# Shaping a minibinder for a J domain-containing protein

Let's begin with an arginine. It sits on a loop of our target, a J domain-containing protein from the bacterial candidate phyla, next to a leucine. The site continues along a helical surface that mixes hydrophobic side chains with glutamates.

Here is the target: MDHFEVFGLPRRLGIDAAELQRAFYELSRRSHPDFHQAAPPERQAEILEASARLNAAYRVLRDPIARVEYLVRLEEGRDTKEGATVKPKAPPELL

And here is our starting minibinder, 63 residues long: QRPLSAEDRRLARIVRRILREAARGGNPFPGISEAEERELIRFLVRLRAETGLTVFELFRRAQ

Backbone model:
Amino acid sequence: MDHFEVFGLPRRLGIDAAELQRAFYELSRRSHPDFHQAAPPERQAEILEASARLNAAYRVLRDPIARVEYLVRLEEGRDTKEGATVKPKAPPELL
Amino acid sequence: QRPLSAEDRRLARIVRRILREAARGGNPFPGISEAEERELIRFLVRLRAETGLTVFELFRRAQ
């Protein structure tokens, strides 16, 4: 499950920041430990893990630079075999 | 010497604009199409493979 799937959002750079924030608050409220104190300990652990996954996803997607980097890594990760890229060409003057 | 292709120059300008707008707290993705986005991401994948630079490192250089 990638970070976009956590929010049910398209895998796009141009996601709406206000929409993302609203989704985060809604999902955070639903998975808040205070609302699940009667659940069995096993279930409470699952809820804590889901909450942590939600927070990690938000931290990445709310930051446009982190969002770009994340999408780059997703595209790279579709080939999980790491090749030897030991000879980088550094055109540091793109900017 | 071999200059950047016209396509690579276009993509580099888009990257630079995105990084500059992100540094200002603005909207870095105004009106980007899905096709442009895909091209941008693949360009950055290629750039990292060739240079080792992450998007964060590119951002720091843009400042």

Every structure and outcome here is a computed prediction, and real binding may differ.

That arginine is the target's Arg12, met by Glu34 and Glu37 on the binder's second helix. Further along, binder Ile41, Leu44 and Val45 gather around target Val72, while Arg42 and Arg48 pair with target glutamates. The binder's Phe29 reaches in from a loop, and its first and third helices meet at target Ile65. We compare each mutant of the binder with the incumbent, the best design so far.

## Phe29Trp, Glu34Asp and Arg48Val

Our first mutant combines Phe29Trp, Glu34Asp and Arg48Val, and it is far inferior by the score. Binder Arg48 forms salt bridges with target Glu69 and Glu76, which a short, neutral valine cannot replace. The pose shifts, the tryptophan loses target Pro64, and Asp34 takes over from binder Glu37 in pairing with target Arg12. The lost bridges are a plausible cause, but we cannot separate the mutations.

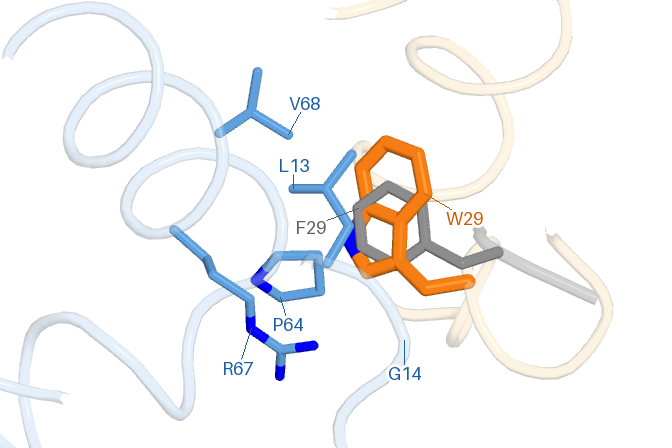
Phe29Trp near target Leu13, Pro64 and Val68, with the old binder laid onto the new pose, the old side chain gray, the new one orange and target residues blue. Each close-up shows one of several predicted models, with close polar atoms joined by dashes; the text follows the consensus of the predictions, so the two can differ.

## Glu50Gln, Phe56Met and Arg61Leu

With Glu50Gln, Phe56Met and Arg61Leu, the score is about level, so the incumbent stays. On the third helix, binder Phe56 covers target Ile65, Ala66 and Glu69, whereas methionine keeps only Ile65. Its neighbour Val55 loses contacts too, and binder positions 50 and 61 have no lasting partner. The contacts don't explain why this thinner interface is tolerated.

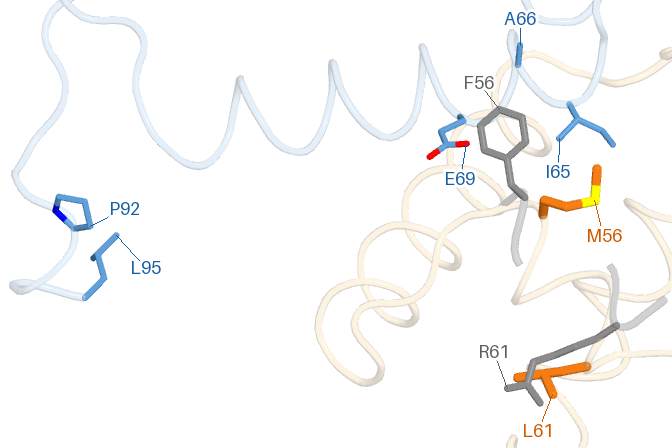
Phe56Met and Arg61Leu, with target Ile65, Ala66, Glu69, Pro92 and Leu95.

## Glu37Tyr and Ala49Val

Glu37Tyr and Ala49Val give a greatly inferior mutant. Look at what binder Glu37 does: it pairs with target Arg12 and hydrogen-bonds to the backbone of target Leu13. Tyrosine removes the charge and adds bulk, which may undo that anchor. However, the mutant cannot be placed reliably, and Ala49Val, later in the same helix, may share the blame.

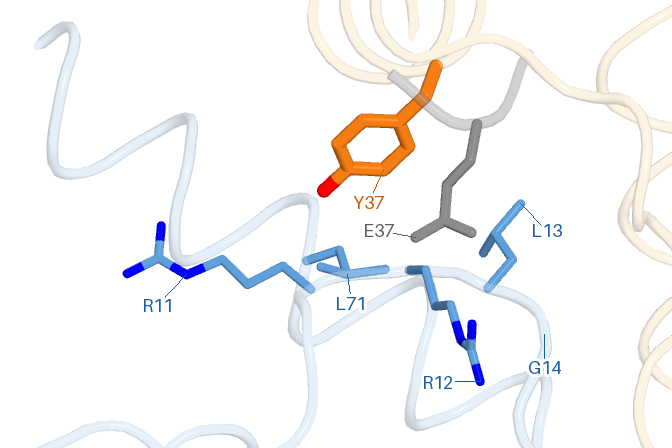
Glu37Tyr beside target Arg12, Leu13 and Gly14.

## Gly52Tyr and Phe59Val

Next come Gly52Tyr and Phe59Val, and the pair is inferior by the score. Binder position 52 makes no stable contact either way, and Val59 still touches target Ile65, so the contacts offer no clear reason. Perhaps the binder's loop needs glycine's flexibility, or valine buries less surface than the ring.

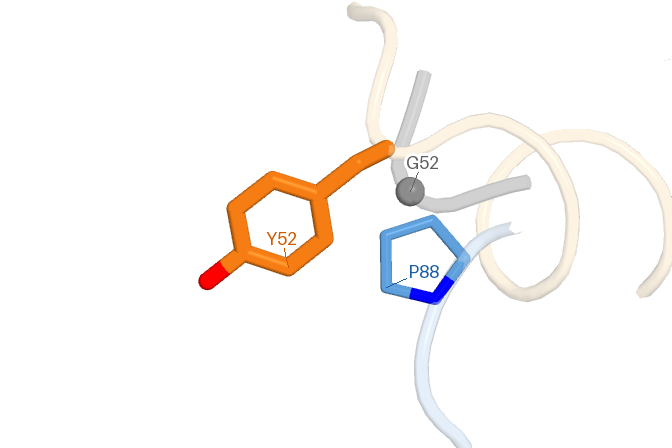
Gly52Tyr, with target Pro88.

## Glu37Asp and Leu58Tyr

The mutant carrying Glu37Asp and Leu58Tyr roughly ties with the incumbent and is not kept. The shorter acid loses its salt bridge to target Arg12 but hydrogen-bonds to the target backbone at both Leu13 and Gly14. Binder Tyr58 finds no regular partner. As the pose moves, binder Leu40 gains target Leu13 while binder Arg42 and Arg48 each lose a bridge, so gains and losses may cancel.

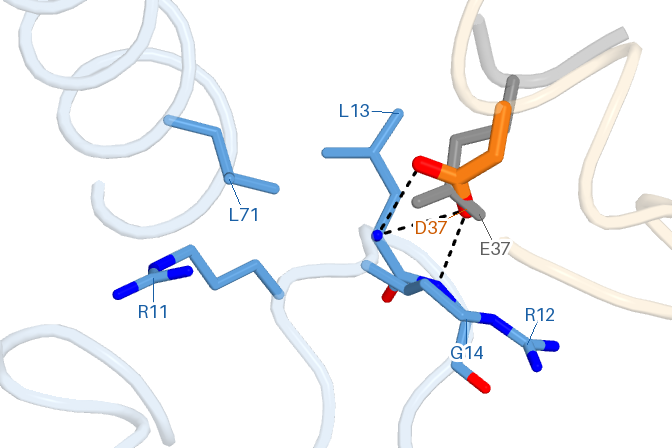
Glu37Asp against target Arg12, Leu13 and Gly14.

## Phe29Tyr, Ile41Val and Ala62Leu

Phe29Tyr, Ile41Val and Ala62Leu leave the score essentially unchanged, and the incumbent remains. The tyrosine trades target Val68 for Arg67 and hydrogen-bonds to the backbone of target Pro64. Binder Val41 lets go of target Leu13 but holds Leu71, Val72 and Glu75, while binder Leu62 stays out of the interface. This looks like an even exchange.

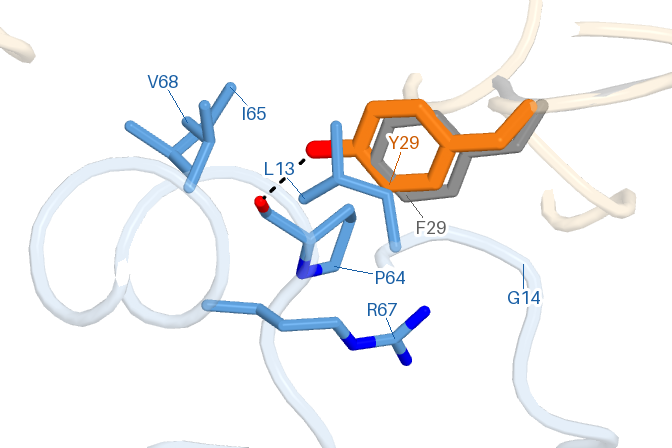
Phe29Tyr among target Leu13, Pro64, Arg67 and Val68.

## Arg48Gln and Val55Pro

By the score, Arg48Gln with Val55Pro is inferior. Glutamine replaces the arginine's salt bridges with a hydrogen bond to target Glu76. On the binder's third helix, proline has no amide hydrogen to donate, and the backbone hydrogen bond from position 55 to target Glu69 disappears. Both mutations thus take a polar partner from that glutamate, which may explain the result.

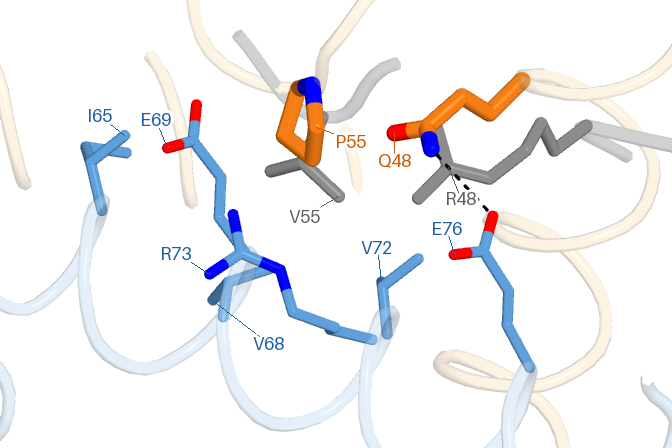
Val55Pro and Arg48Gln facing target Val68, Glu69 and Glu76.

## Ile32Val and Glu37Lys

Now take Ile32Val and Glu37Lys, which also prove inferior. The lysine still lies against target Leu13, but it loses both the backbone hydrogen bond there and the bridge to target Arg12. Binder Glu34 leaves that arginine too, and the faint contact from loop position 32 fades. A positive charge probably makes a poor neighbour for an arginine.

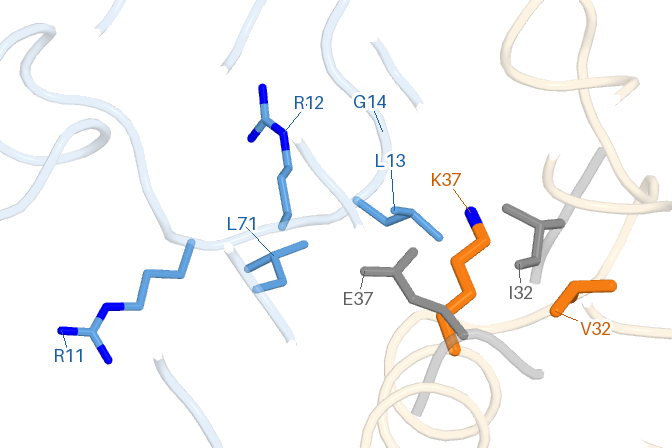
Glu37Lys and Ile32Val near target Arg11, Arg12 and Leu13.

## Gly31Asp and Ile41Val

Gly31Asp with Ile41Val is superior by the score, and both mutations pass into a new incumbent. Binder Val41 again releases target Leu13 while keeping Leu71, Val72 and Glu75, and binder Arg42 now settles against that glutamate. Asp31, in the binder's loop, has no persistent contact. We have already seen this valine in a tie, so we cannot credit it alone, and the contacts leave the gain largely unexplained.

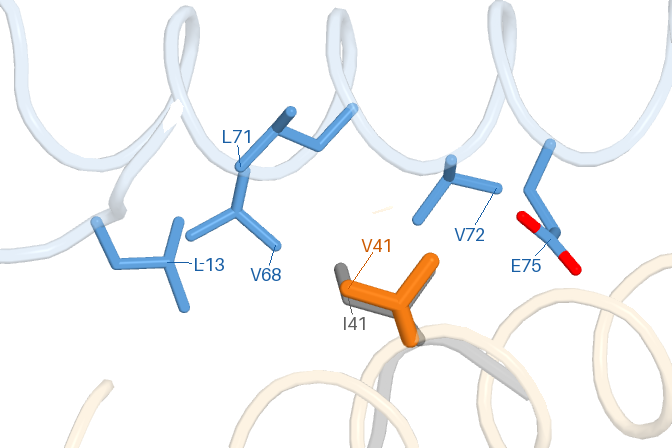
Ile41Val, with target Leu13, Leu71, Val72 and Glu75.

## Pro28Leu, Val41Glu and Phe56Met

Against this new incumbent, Pro28Leu, Val41Glu and Phe56Met together are far inferior. No trustworthy pose emerges, so we reason from the old contacts. Binder position 41 faces target Leu71, Val72 and Glu75, where a glutamate would meet hydrophobic surface and a like charge. Replacing binder Pro28, which rests on target Pro64, could also disturb its loop.

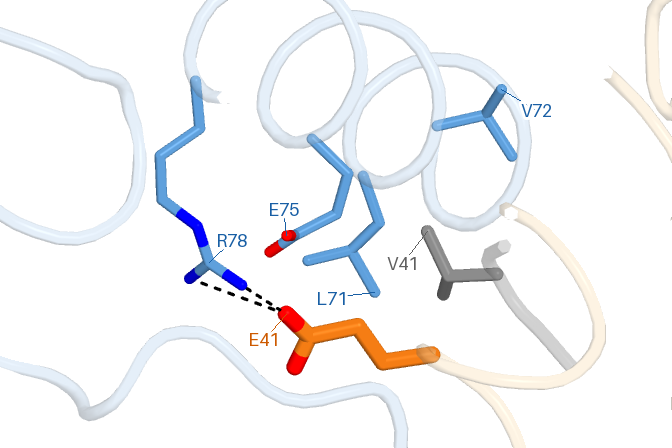
Val41Glu, with target Leu71, Val72, Glu75 and Arg78.

## Ala22Gln, Phe29Val and Ala49Gln

Ala22Gln, Phe29Val and Ala49Gln make a mutant that is inferior by a wide margin. The incumbent's Phe29 spans target Leu13, Gly14, Pro64 and Val68, and valine holds none of them. In the shifted pose, position 22 on the binder's first helix leaves target Ile65 for Leu13, Pro64 and Arg67, while binder Gln49 only grazes target Glu76. Glutamine seems a poor substitute on the patch the ring vacates.

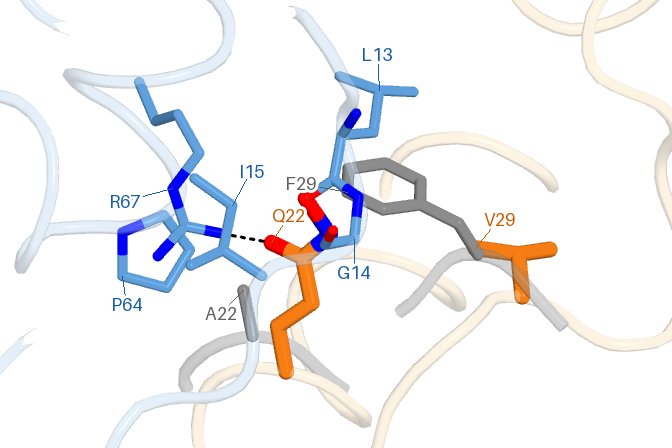
Ala22Gln and Phe29Val near target Leu13, Pro64 and Arg67, with the old binder laid onto the new pose.

## Glu34Asp, Ala49Val and Glu50Ile

The score puts Glu34Asp, Ala49Val and Glu50Ile, all on the second helix, in a far inferior place. The aspartate gains a salt bridge to target Arg12, but binder position 50 loses target Lys87, the pose moves, and binder Arg42 parts from target Glu75. Binder position 49 has no firm contact before or after, so any effect there is presumably indirect.

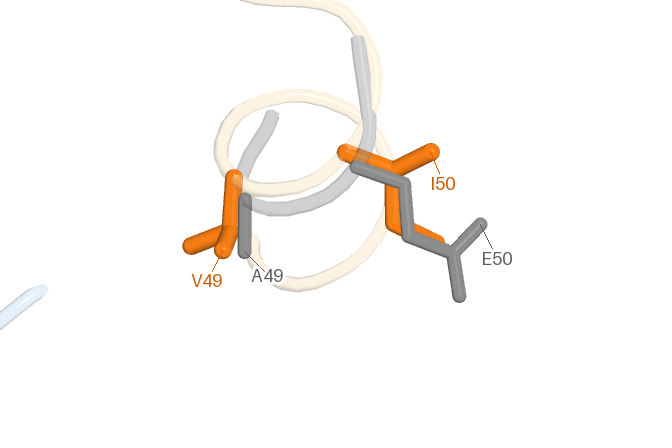
Glu50Ile and Ala49Val, with no target residue close enough to draw.

## Val41Ile, Val55Ile and Ala62Glu

Combining Val41Ile, Val55Ile and Ala62Glu yields an inferior mutant. The restored Ile41 has the same partners as the valine, and binder Glu62 has no steady one. Binder Ile55 loses the backbone hydrogen bond to target Glu69, and its neighbour Phe56 slips off target Ala66 and Glu69. The added bulk may be what nudges the binder into a different pose.

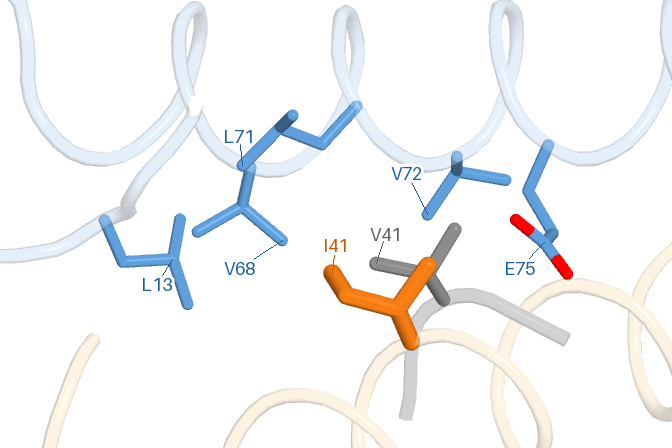
Val41Ile beside target Leu71, Val72 and Glu75.

## Ala22Val, Glu37Phe and Thr51Gln

With Ala22Val, Glu37Phe and Thr51Gln, we get a design much inferior by the score. The phenylalanine touches target Arg12, Leu13 and Leu71 but supplies neither the salt bridge nor the hydrogen bond. The binder shifts, its position 22 moves from target Ile65 to Pro64, and its Gln51 merely brushes the target around Pro91. Hydrophobic contact appears not to replace the acid's polar grip.

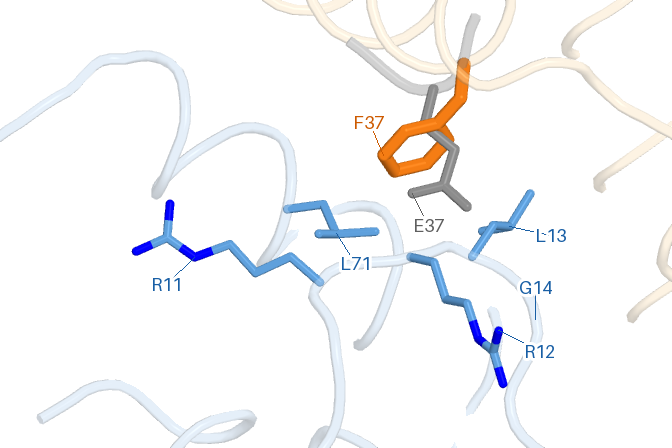
Glu37Phe, with target Arg12, Leu13 and Leu71.

## Glu34Arg, Glu37Arg and Arg48Lys

Consider Glu34Arg, Glu37Arg and Arg48Lys: this mutant is far inferior, and its placement is too uncertain to read contacts from. Both acids that meet target Arg12 become positive, so repulsion is the natural suspect. The lysine conserves the charge facing target Glu69 and Glu76, but we cannot see its own effect here.

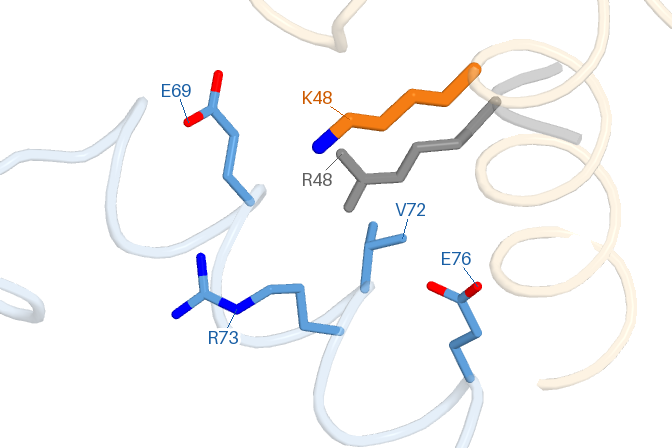
Arg48Lys, with target Glu69, Val72, Arg73 and Glu76.

## Phe29Tyr and Phe56Gln

Phe29Tyr and Phe56Gln come out greatly inferior by the score. The tyrosine again bonds to the backbone of target Pro64 but loses Gly14 and Val68, and the glutamine keeps only target Ile65. The pose changes, costing binder Arg42 and Arg48 a salt bridge each. Since Phe29Tyr is tolerated in an earlier mutant, suspicion falls on the polar glutamine or on the combination.

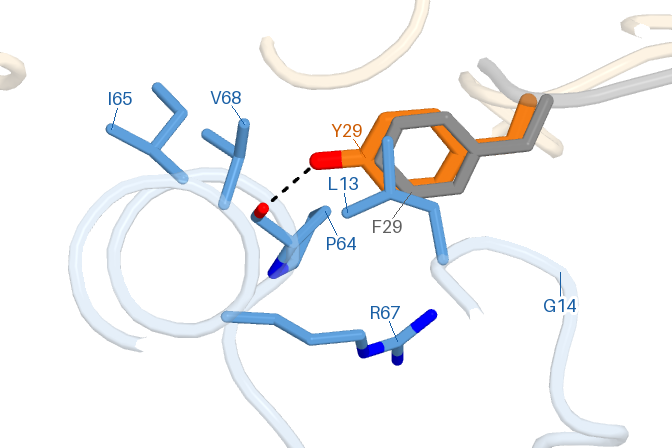
Phe29Tyr near target Leu13, Gly14, Pro64 and Val68.

## Phe29Val and Phe56Tyr

Pair Phe29Val with Phe56Tyr, and the result is inferior. Of the old target partners, the valine retains only Gly14 and the tyrosine only Ile65. The binder repositions, and its Phe59 comes off target Ile65. Valine again looks too small for the patch, though the tyrosine's hydroxyl may also carry a cost.

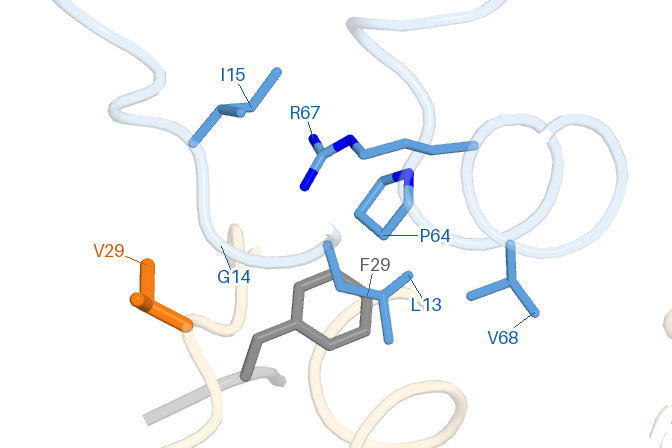
Phe29Val, with target Leu13, Gly14, Pro64 and Val68.

## Pro30Ala, Arg48Lys and Val55Met

The mutant with Pro30Ala, Arg48Lys and Val55Met is superior by the score and becomes the incumbent. Lysine keeps the bridges to target Glu69 and Glu76 and also lies along the latter. Methionine preserves the backbone hydrogen bond to target Glu69 while reaching Ile65 as well as Val68. Binder Thr54 gains target Glu69, binder Ile32 loses a backbone bond to target Arg12, and Ala30 in the binder's loop has no stable contact. Closer packing with the salt bridges intact may explain the gain, though the credit is shared.

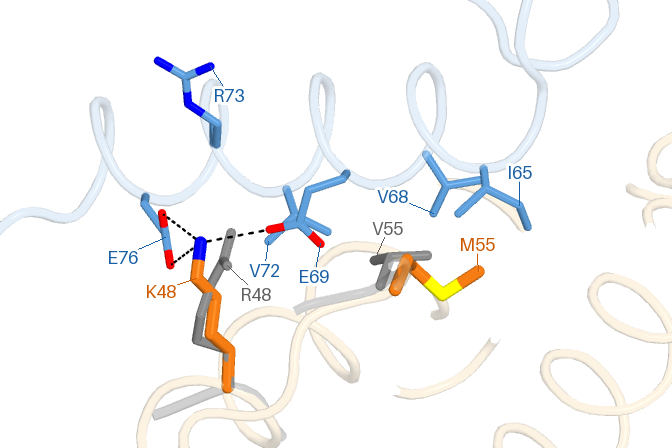
Arg48Lys and Val55Met near target Ile65, Val68, Glu69 and Glu76, with the old binder laid onto the new pose.

## What this target wants

The best design carries Pro30Ala, Gly31Asp, Ile41Val, Arg48Lys and Val55Met. It is far superior to the start by the score, and its interface is confidently predicted.

Here is its sequence: QRPLSAEDRRLARIVRRILREAARGGNPFADISEAEERELVRFLVRLKAETGLTMFELFRRAQ

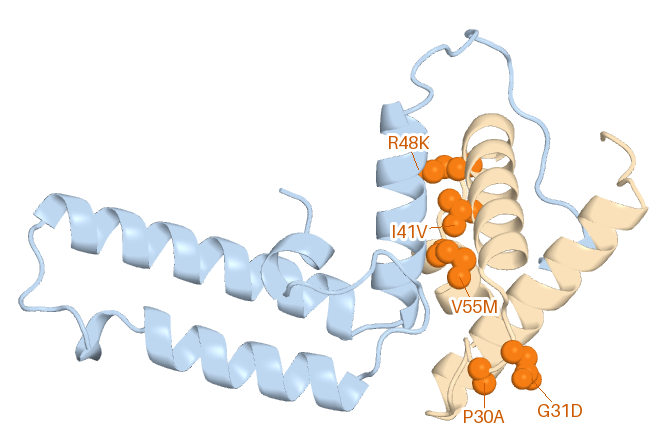
The final complex, with the target pale blue, the binder pale orange and side chains that differ from the start as orange spheres.

So what do we take away? Because the mutations come in groups, each lesson is an inference. The predictions favor a hydrophobic centre: on the binder, an aromatic ring at 29 for target Leu13, Pro64 and Val68, and aliphatic residues at 41, 44 and 45 around target Val72. They also favor binder Met55, Phe56 and Phe59 over target Ile65, with the backbone at 55 free to bond to target Glu69.

Around that centre, they favor complementary charges: binder acids at 34 and 37, preferably glutamates, for target Arg12, an arginine at 42 for target Glu75, and lysine or arginine at 48 for target Glu69 and Glu76.

They disfavor binders with a positive or aromatic residue at 37, valine or tryptophan at 29, an acid at 41, a neutral residue at 48, proline at 55 or glutamine at 56. Every mutant that enlarges binder Ala22 or Ala49 also fares badly, so the predictions favor keeping those small.